# An antibody Fv against a bacterial HEAT repeat protein

A helical glutamate lay where the heavy and light chains of an antibody Fv converged on their target, a bacterial HEAT repeat domain-containing protein.

Target sequence, possibly a single domain: MRRAVTEGLRIWTSRDYFKQHPEIAVQLLSKLNDDESEYVRKSVGNALKDISKKHEKLVINELEQWDLSKKTINQVYKYAMKYIQKKGGHAL

Starting Fv: VH: QVQLVQSGAEVKKPGASVKVSCKAFGYTFTGYYMHWVRQAPGQGLEWVGWIVPNSGITRYAQKFQGRVTMTRDTSISTAYMELSRLRSDDTAVYYCARINIELGGGTFAYWGQGTMVTVSS VL: DIQMTQSPSSVSASVGDRVTIACQASQSIGYNLNWYQQRPGKAPQLLIYKASTLASGVPSRFSGSGSGTDFTLTINSLQPEDFATYYCQQKYLSDRTFGGGTKLEIK

The predicted pose of the binder on its target:
């Protein structure tokens, strides 16, 4: 059930494959944005935040497709946007 | 059914500001980005920016940075775009638009009817 | 920014003709390309998404092809209602960019 999450996160942190293919990493992480585990959701959000440091427009392109009316997804979104908000967002 | 209804045409003088509204129907307004796209007469489409209605976070195209402000009122499901220090080349139809997430993102399936803004001396 | 270049800027054609419109991206966008049709005085309408998938209700005489940087919209057996302006649009990066448009006029 959570094996795909664990393998996706492990591949991101331990291999250069996703540094070469950030669009794939973003797509895999996005599939987990509504996971039942808050731990998984926080990990997904922080991974997307880290990707956004070098691939801001790619990450935003994915995030705008999310249904933010779902509280679980909105939680991941907030983690994912932390770097982008700090860099160029409005005063919050 | 998703529907976006915009405010009426505006005539402005150079140096003024304009604020266009876009009222959303048929979906949870706070759940989706609202985009703005403009089109000068006889010209192509130009993306202006987006707002996240839930948080109020915005992103603007570089060309408009410093002159555009996007806001919203979630209590009436309405997004706004304000453009200041108007010039004659800001004459355009301004559209609000929303993506259809089922079509793979970045795909504008829902458009407002457009608001003509004319800037003339 | 990803620049989208359409060609030609206009085409004169007759009913029944086959018309081909090109769109080129300044960098690879994979299949992240949409086509819109815009009739005079109307908002754009989605025609094709993911480079080749027809939107609901779009006639089969429309087709899209290509990937990477080079994309084509084809209209087989042109009909009177097809005289409009056509735009490509990239959806790879959040700063959306559109092609300059191709106006299809009756000859």
């Amino acid at each position: 059930m959570r094996r795909a999450v664990t393998e996706g996160l492990r591949i991101w942190t331990s291999r250069d494959y996703f540094k070469q293919h950030p669009e794939i990493a973003v797509q895999l992480l996005s599939k987990l944005n509504d996971d039942e585990s808050e731990y998984v959701r926080k990990s997904v959000g922080n991974a997307l935040k880290d990707i956004s440091k070098k691939h801001e427009k790619l990450v935003i392109n994915e995030l705008e497709q999310w249904d933010l009316s779902k509280k679980t997804i909105n939680q991941v979104y907030k983690y994912a946007m932390k770097y982008i908000q700090k860099k160029g967002g409005h005063a919050l | 059914q998703v529907q976006l209804v915009q405010s009426g045409a505006e005539v402005k003088k150079p140096g003024a500001s304009v604020k266009v509204s876009c009222k959303a129907f048929g979906y949870t307004f706070t759940g989706y980005y609202m985009h703005w796209v403009r089109q000068a007469p006889g010209q192509g489409l130009e993306w202006v920016g987006w707002i996240v209605p839930n948080s109020g976070i915005t992103r603007y195209a570089q060309k408009f940075q410093g002159r555009v402000t996007m806001t919203r009122d979630t209590s009436i499901s309405t997004a706004y775009m304000e453009l200041s220090r108007l010039r004659s080349d800001d004459t355009a139809v301004y559209y609000c638009a929303r993506i259809n997430i089922e079509l793979g993102g970045g795909t504008f399936a829902y458009w407002g009817q457009g608001t003509m803004v004319t800037v003339s001396s | 920014d990803i620049q989208m270049t359409q060609s030609p800027s206009s085409v004169s054609a007759s009913v029944g003709d086959r018309v081909t419109i090109a769109c080129q991206a300044s960098q690879s966008i994979g299949y992240n390309l949409n086509w819109y049709q815009q009739r005079p005085g109307k908002a754009p309408q989605l025609l094709i998404y993911k480079a080749s998938t027809l939107a609901s209700g779009v006639p089969s005489r429309f087709s899209g092809s290509g990937s990477g940087t080079d994309f084509t919209l084809t209209i087989n057996s042109l009909q009177p209602e097809d005289f409009a302006t056509y735009y490509c649009q990239q959806k790879y990066l959040s700063d959306r960019t559109f092609g300059g448009g191709t106006k299809l006029e009756i000859k």

Binder residues carry the prefix H: (heavy) or L: (light), and target residues carry none. Numbering runs sequentially along each chain and follows no antibody scheme. All structures, and every gain, loss or lack of effect, were computed rather than measured.

In the starting design that glutamate, Glu64, touched H:Tyr33 and H:Ile99 and formed a salt bridge with L:Arg96. CDR-L3 lay along Lys57, Leu58 and Asn61, while CDR-H2 reached Asn74 and Gln85. Each variant was built on and compared with the current lead, initially the starting design.

## H:S55D

H:S55D, in CDR-H2, was predicted to strengthen binding. The serine had made no lasting contact with the target, whereas the aspartate formed a hydrogen bond with Tyr77. A carboxylate is a good acceptor for a phenolic hydroxyl, and this pairing probably outweighed the loss of a backbone hydrogen bond from L:Tyr92 to Asn61. The variant became the current lead.

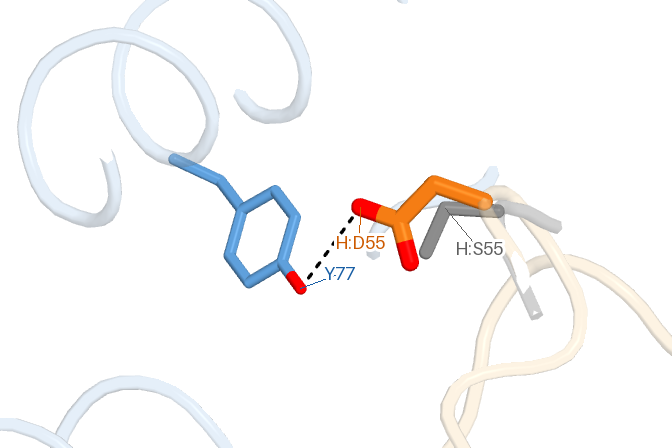
H:S55D beside Tyr77, with the old side chain in gray, the new one in orange and the target residue in blue. The close-ups each come from a single predicted structure, whose polar contacts are dashed; some don't hold up in repeat predictions, and the text doesn't count them.

## L:K91A

Predicted affinity increased with L:K91A in CDR-L3, and the edit was kept. Lysine and alanine both bonded to Asn61 through the backbone. The differences appeared in the heavy chain, where H:Tyr33 settled against Ile60 and Tyr77, and H:Asp55 against Tyr77. Removing the long side chain may therefore have improved the fit indirectly.

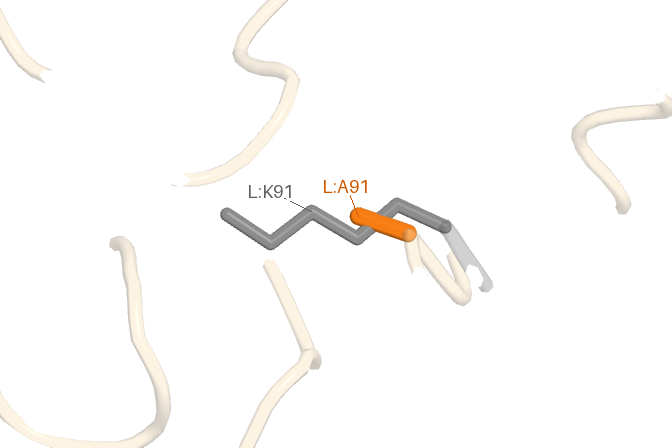
L:K91A, with no target residue near enough to be drawn.

## L:R96L

The CDR-L3 variant L:R96L was predicted to bind far worse and was set aside. Arginine had offered a hydrogen bond to Asn61 and a salt bridge to Glu64, while leucine only grazed them. H:Tyr33 also shifted from Ile60 to Leu63, and H:Arg59 lost its bond to the Ile84 backbone. The contacts did not establish which change, if any, made the penalty so large.

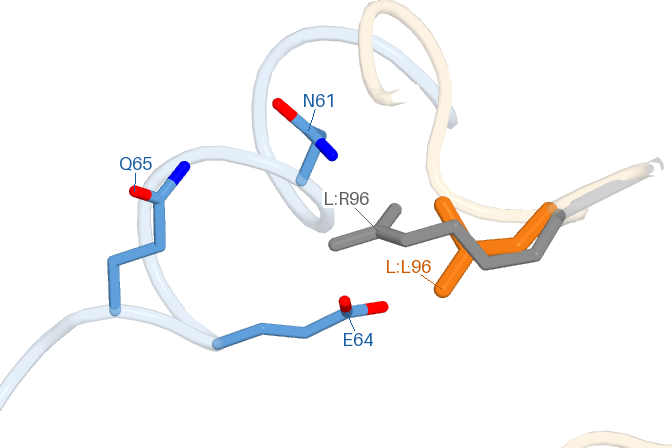
L:R96L with Asn61, Glu64 and Gln65.

## H:D55N and L:Y92Q

Together, H:D55N and L:Y92Q were expected to hurt, and neither was kept. H:Asn55 scarcely reached Tyr77, giving up the aspartate's hydrogen bond and packing. In CDR-L3, L:Gln92 preserved the backbone bond to Asn61 but lacked the tyrosine's contact with Leu58. Either loss could have been responsible, and new backbone bonds from CDR-H3 to Gln65 apparently did not compensate.

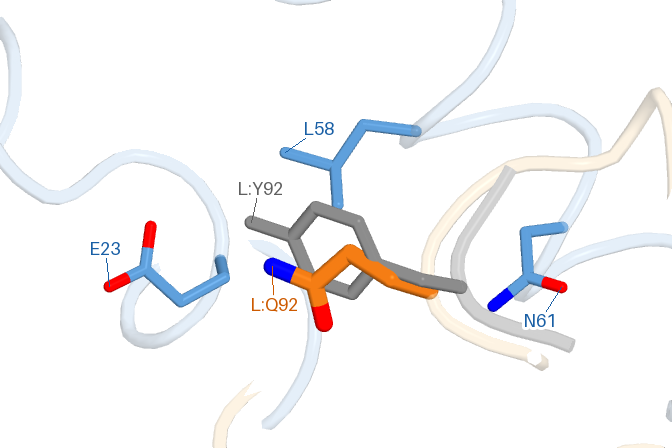
L:Y92Q with Glu23, Leu58 and Asn61.

## L:R96N

L:R96N left predicted affinity about the same, so the current lead stood. The short amide made neither of arginine's bonds to Asn61 and Glu64, and H:His35 also lost its hydrogen bond to Glu64. The salt bridge thus seemed dispensable, and its loss alone could not explain the leucine result.

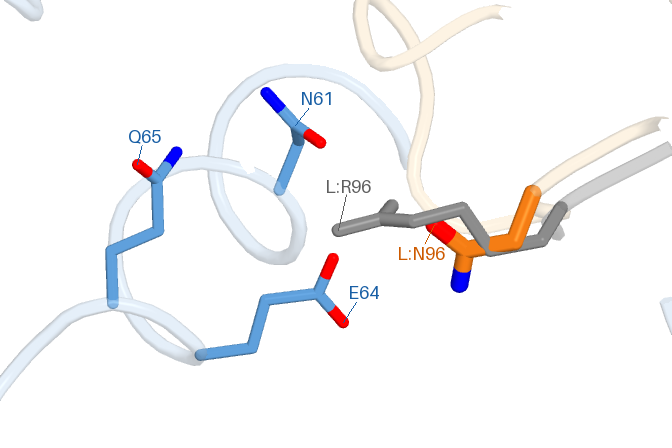
L:R96N near Asn61, Glu64 and Gln65.

## L:S94Y

The calculation disfavored L:S94Y in CDR-L3, and serine was retained. Tyrosine still lay against Lys57, Ile60 and Asn61 and added a hydrogen bond to Glu56, but the backbone-to-backbone bond with Lys57 disappeared. H:Tyr33 also lost its packing against Tyr77. The bulky ring may have prevented the close main-chain approach that serine allowed.

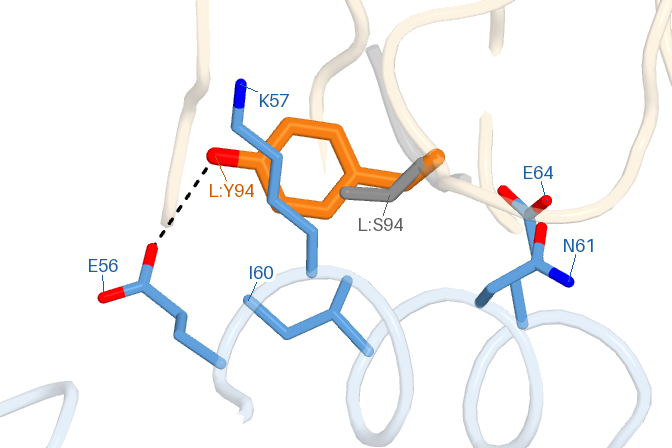
L:S94Y among Glu56, Lys57, Ile60, Asn61 and Glu64.

## H:Y33F and H:I57T

The variant combining H:Y33F in CDR-H1 with H:I57T in CDR-H2 was predicted to bind better. Phenylalanine kept the tyrosine's contacts with Ile60, Glu64 and Tyr77 and added Leu63 and Leu68, suggesting that a ring without a hydroxyl suited this largely nonpolar patch. Threonine, like isoleucine, touched Met81, but it replaced simple packing against Gln85 with a hydrogen bond.

H:Asp55 also gained a bond to Gln85, and the backbones of H:Gly105 and H:Gly106 bonded to Gln65. Both edits entered the current lead, although neither could be credited separately.

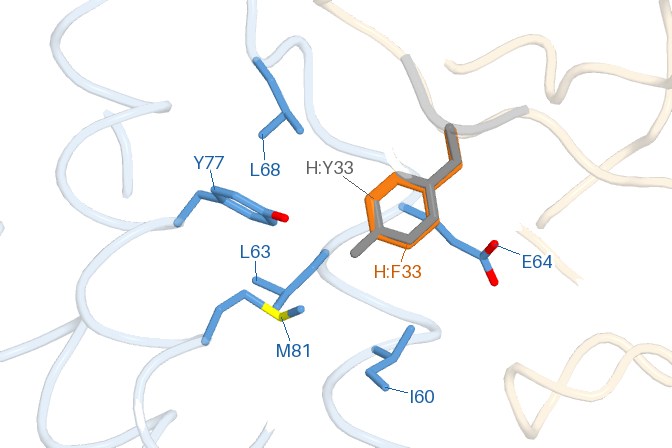
H:Y33F among Ile60, Leu63, Glu64, Leu68, Tyr77 and Met81.

## H:F33V and H:H35R

The CDR-H1 pair H:F33V and H:H35R was predicted to weaken binding and was dropped. Arginine turned the histidine's hydrogen bond with Glu64 into a salt bridge. Valine, however, reached only Glu64, leaving the rest of the phenylalanine's patch, and H:Asp55 lost its hold on Tyr77. The lost packing plausibly cost more than the new charge pair returned.

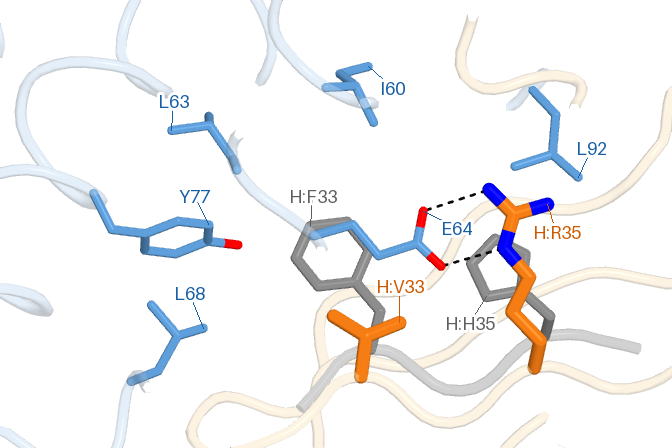
H:F33V and H:H35R with Ile60, Leu63, Glu64, Leu68 and Tyr77.

## L:R96V

L:R96V was essentially neutral in the calculation and was not adopted. Valine made no persistent target contact, again suggesting that arginine's bonds to Asn61 and Glu64 gave little net benefit. Since valine is also nonpolar, hydrophobicity alone did not account for the leucine penalty.

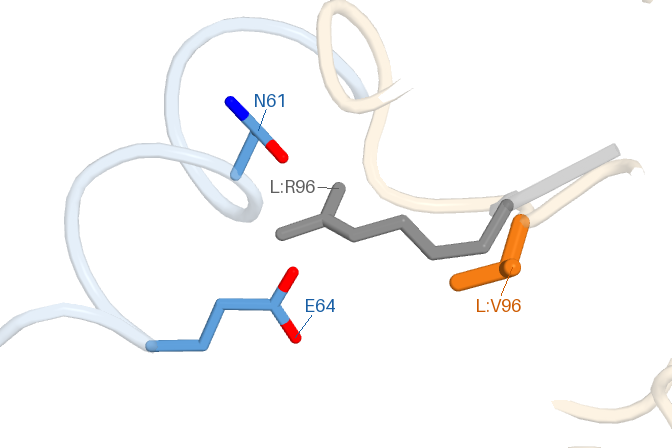
L:R96V beside Asn61 and Glu64.

## H:F33L and L:S94H

Predicted affinity decreased sharply when H:F33L was paired with L:S94H, and the current lead stood. Leucine, like valine at this position, retained only the Glu64 contact. Histidine stayed against Lys57, Ile60 and Asn61 but lost serine's hydrogen bonding to the Lys57 backbone. Both changes echoed earlier disfavored variants, though their shares of the penalty could not be separated.

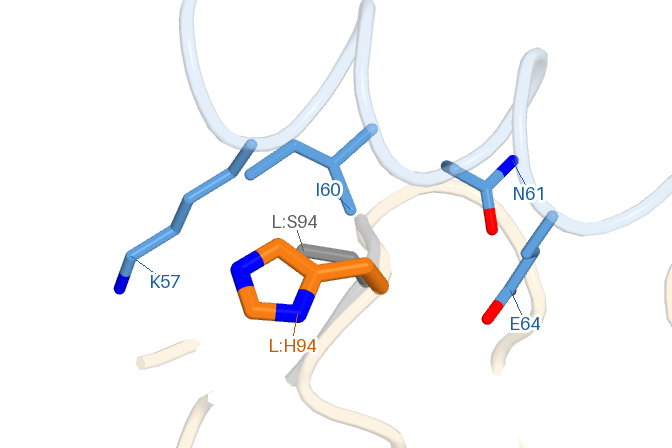
L:S94H with Lys57, Ile60, Asn61 and Glu64.

## H:W50L

H:W50L in CDR-H2 was expected neither to help nor to hurt appreciably, and tryptophan stayed. The indole had rested on Ile60, whereas leucine merely brushed Ile60 and Glu64. H:Phe33 also lost contact with Ile60, and H:Asn54 its bond to Asn74. The contacts did not explain why these losses were tolerated.

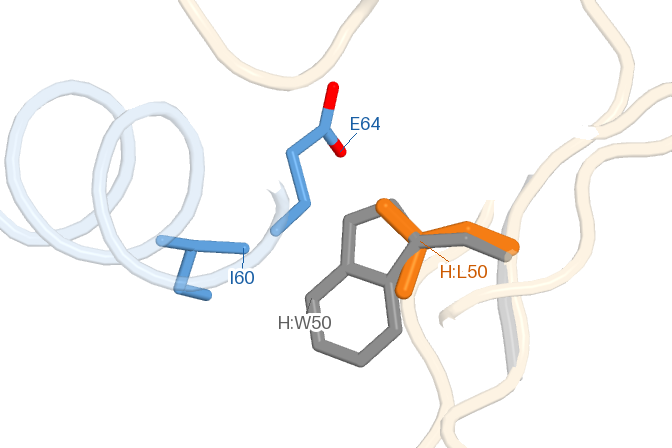
H:W50L near Ile60 and Glu64.

## H:R59Y and H:I99L

Combining H:R59Y in CDR-H2 with H:I99L in CDR-H3 made little difference to predicted binding, and neither was carried forward. Tyrosine gave up arginine's salt bridge to Glu56 and its bond to the Ile84 backbone, and only skimmed Lys57. Leucine lay against Glu64 as isoleucine had. New hydrogen bonds to Glu64 from H:Trp50 and L:Ser94 may have offset the losses.

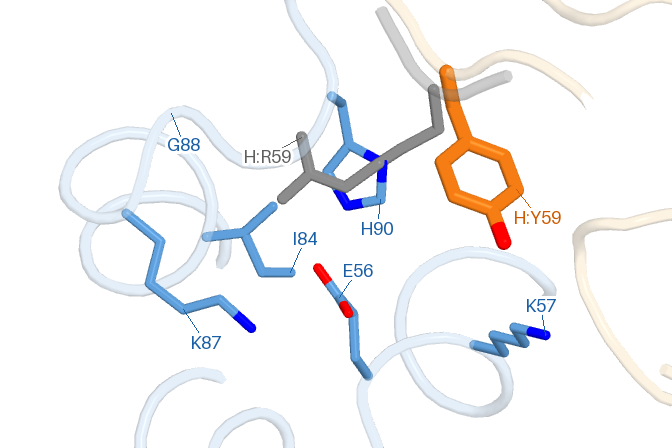
H:R59Y with Glu56, Lys57, Ile84, Lys87, Gly88 and His90.

## L:L93H

The CDR-L3 variant L:L93H was predicted to bind about as well as the current lead, which it did not replace. Histidine covered Lys57 and Leu58 just as leucine had, although neighboring L:Ser94 lost its packing against Lys57. A more polar side chain could apparently do the same job here.

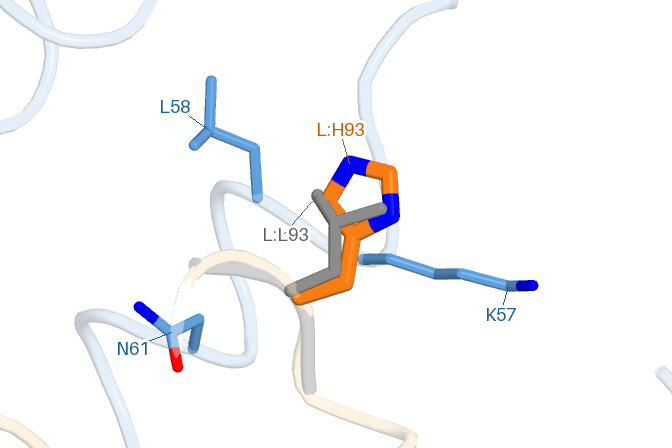
L:L93H beside Lys57, Leu58 and Asn61.

## H:D55W and H:I101T

H:D55W with H:I101T was strongly disfavored by the calculation, and both were discarded. Tryptophan spread across Tyr77, Lys78 and Gln85 but lacked the aspartate's hydrogen bonds to Tyr77 and Gln85. Nearby, H:Asn54 lost its bond to Asn74 and H:Thr57 its contact with Met81. In CDR-H3, threonine kept isoleucine's contact with Gln65 but not with Asp67. Disruption of the polar CDR-H2 contacts was a plausible cause, though H:I101T may have contributed.

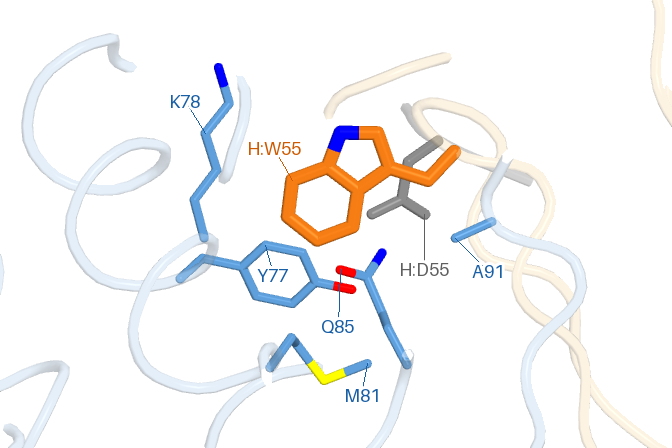
H:D55W with Tyr77, Lys78, Met81, Gln85 and Ala91 of the target.

## L:R96K

Predicted affinity held roughly steady with L:R96K, and arginine remained. Lysine reproduced both the hydrogen bond to Asn61 and the salt bridge to Glu64, consistent with one long, positively charged side chain standing in for another.

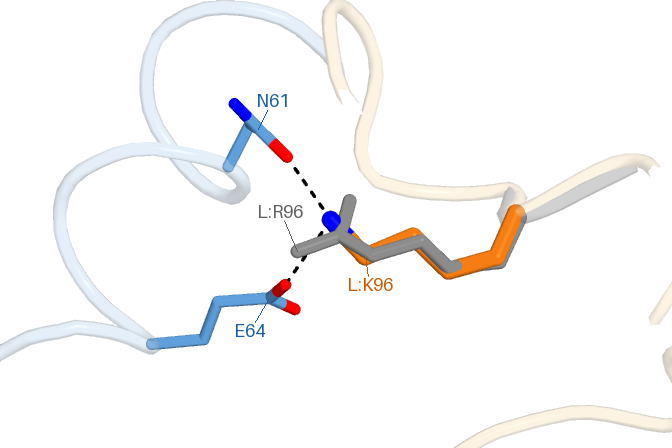
L:R96K with Asn61 and Glu64.

## L:L93Y

L:L93Y had no clear effect on predicted binding and was not kept. Tyrosine maintained leucine's contact with Lys57 but not with Leu58. H:Phe33 also lost its packing against Leu68 and Tyr77, and H:Arg59 its bond to Ile84, so the contacts gave no evident reason for the neutral result.

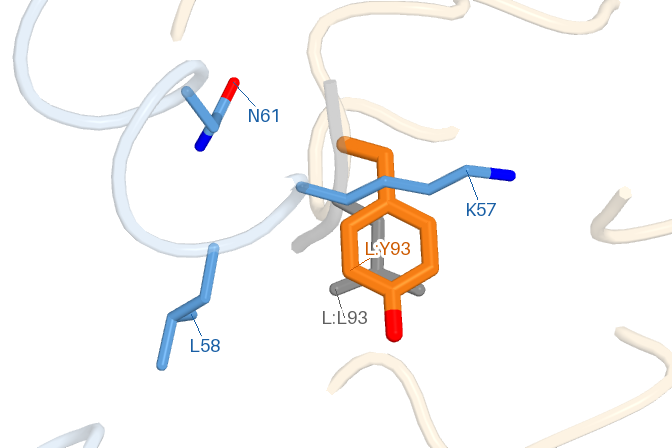
L:L93Y near Lys57, Leu58 and Asn61.

## The resulting design

The best design overall carried H:Y33F, H:S55D, H:I57T and L:K91A. It was predicted to bind far better than the starting Fv, and its interface was modelled with confidence.

Final Fv: VH: QVQLVQSGAEVKKPGASVKVSCKAFGYTFTGYFMHWVRQAPGQGLEWVGWIVPNDGTTRYAQKFQGRVTMTRDTSISTAYMELSRLRSDDTAVYYCARINIELGGGTFAYWGQGTMVTVSS VL: DIQMTQSPSSVSASVGDRVTIACQASQSIGYNLNWYQQRPGKAPQLLIYKASTLASGVPSRFSGSGSGTDFTLTINSLQPEDFATYYCQQAYLSDRTFGGGTKLEIK

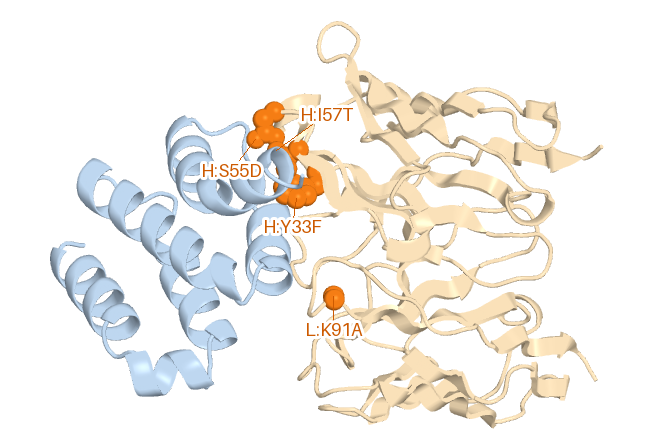
The whole final complex, with the target in pale blue, the binder in pale orange and the side chains that differ from the start as orange spheres.

## What this target wanted from a binder

In the heavy chain, the predictions favored an aromatic ring, H:Phe33, against the patch formed by Ile60, Leu63, Glu64, Leu68 and Tyr77. Beside it they favored compact polar side chains, with H:Asp55 bonding to Tyr77 and Gln85 and H:Thr57 to Gln85. Of these, only the aspartate's benefit was isolated by a single edit.

In CDR-L3 they favored small residues whose backbones bonded to the target helix: L:Ala91 at Asn61 and L:Ser94 at Lys57. Other positions were more forgiving than their contacts suggested. H:Trp50, L:Leu93 and, as a pair, H:Arg59 and H:Ile99 tolerated the replacements tried, and L:Arg96 could become lysine, asparagine or valine despite its salt bridge to Glu64.

The predictions argued against leucine in place of L:Arg96 and bulky rings in place of L:Ser94. On the evidence of paired edits, they also disfavored aliphatic replacements for H:Phe33, and asparagine or tryptophan in place of H:Asp55. Overall, they favored aromatic packing flanked by close hydrogen bonds from small residues.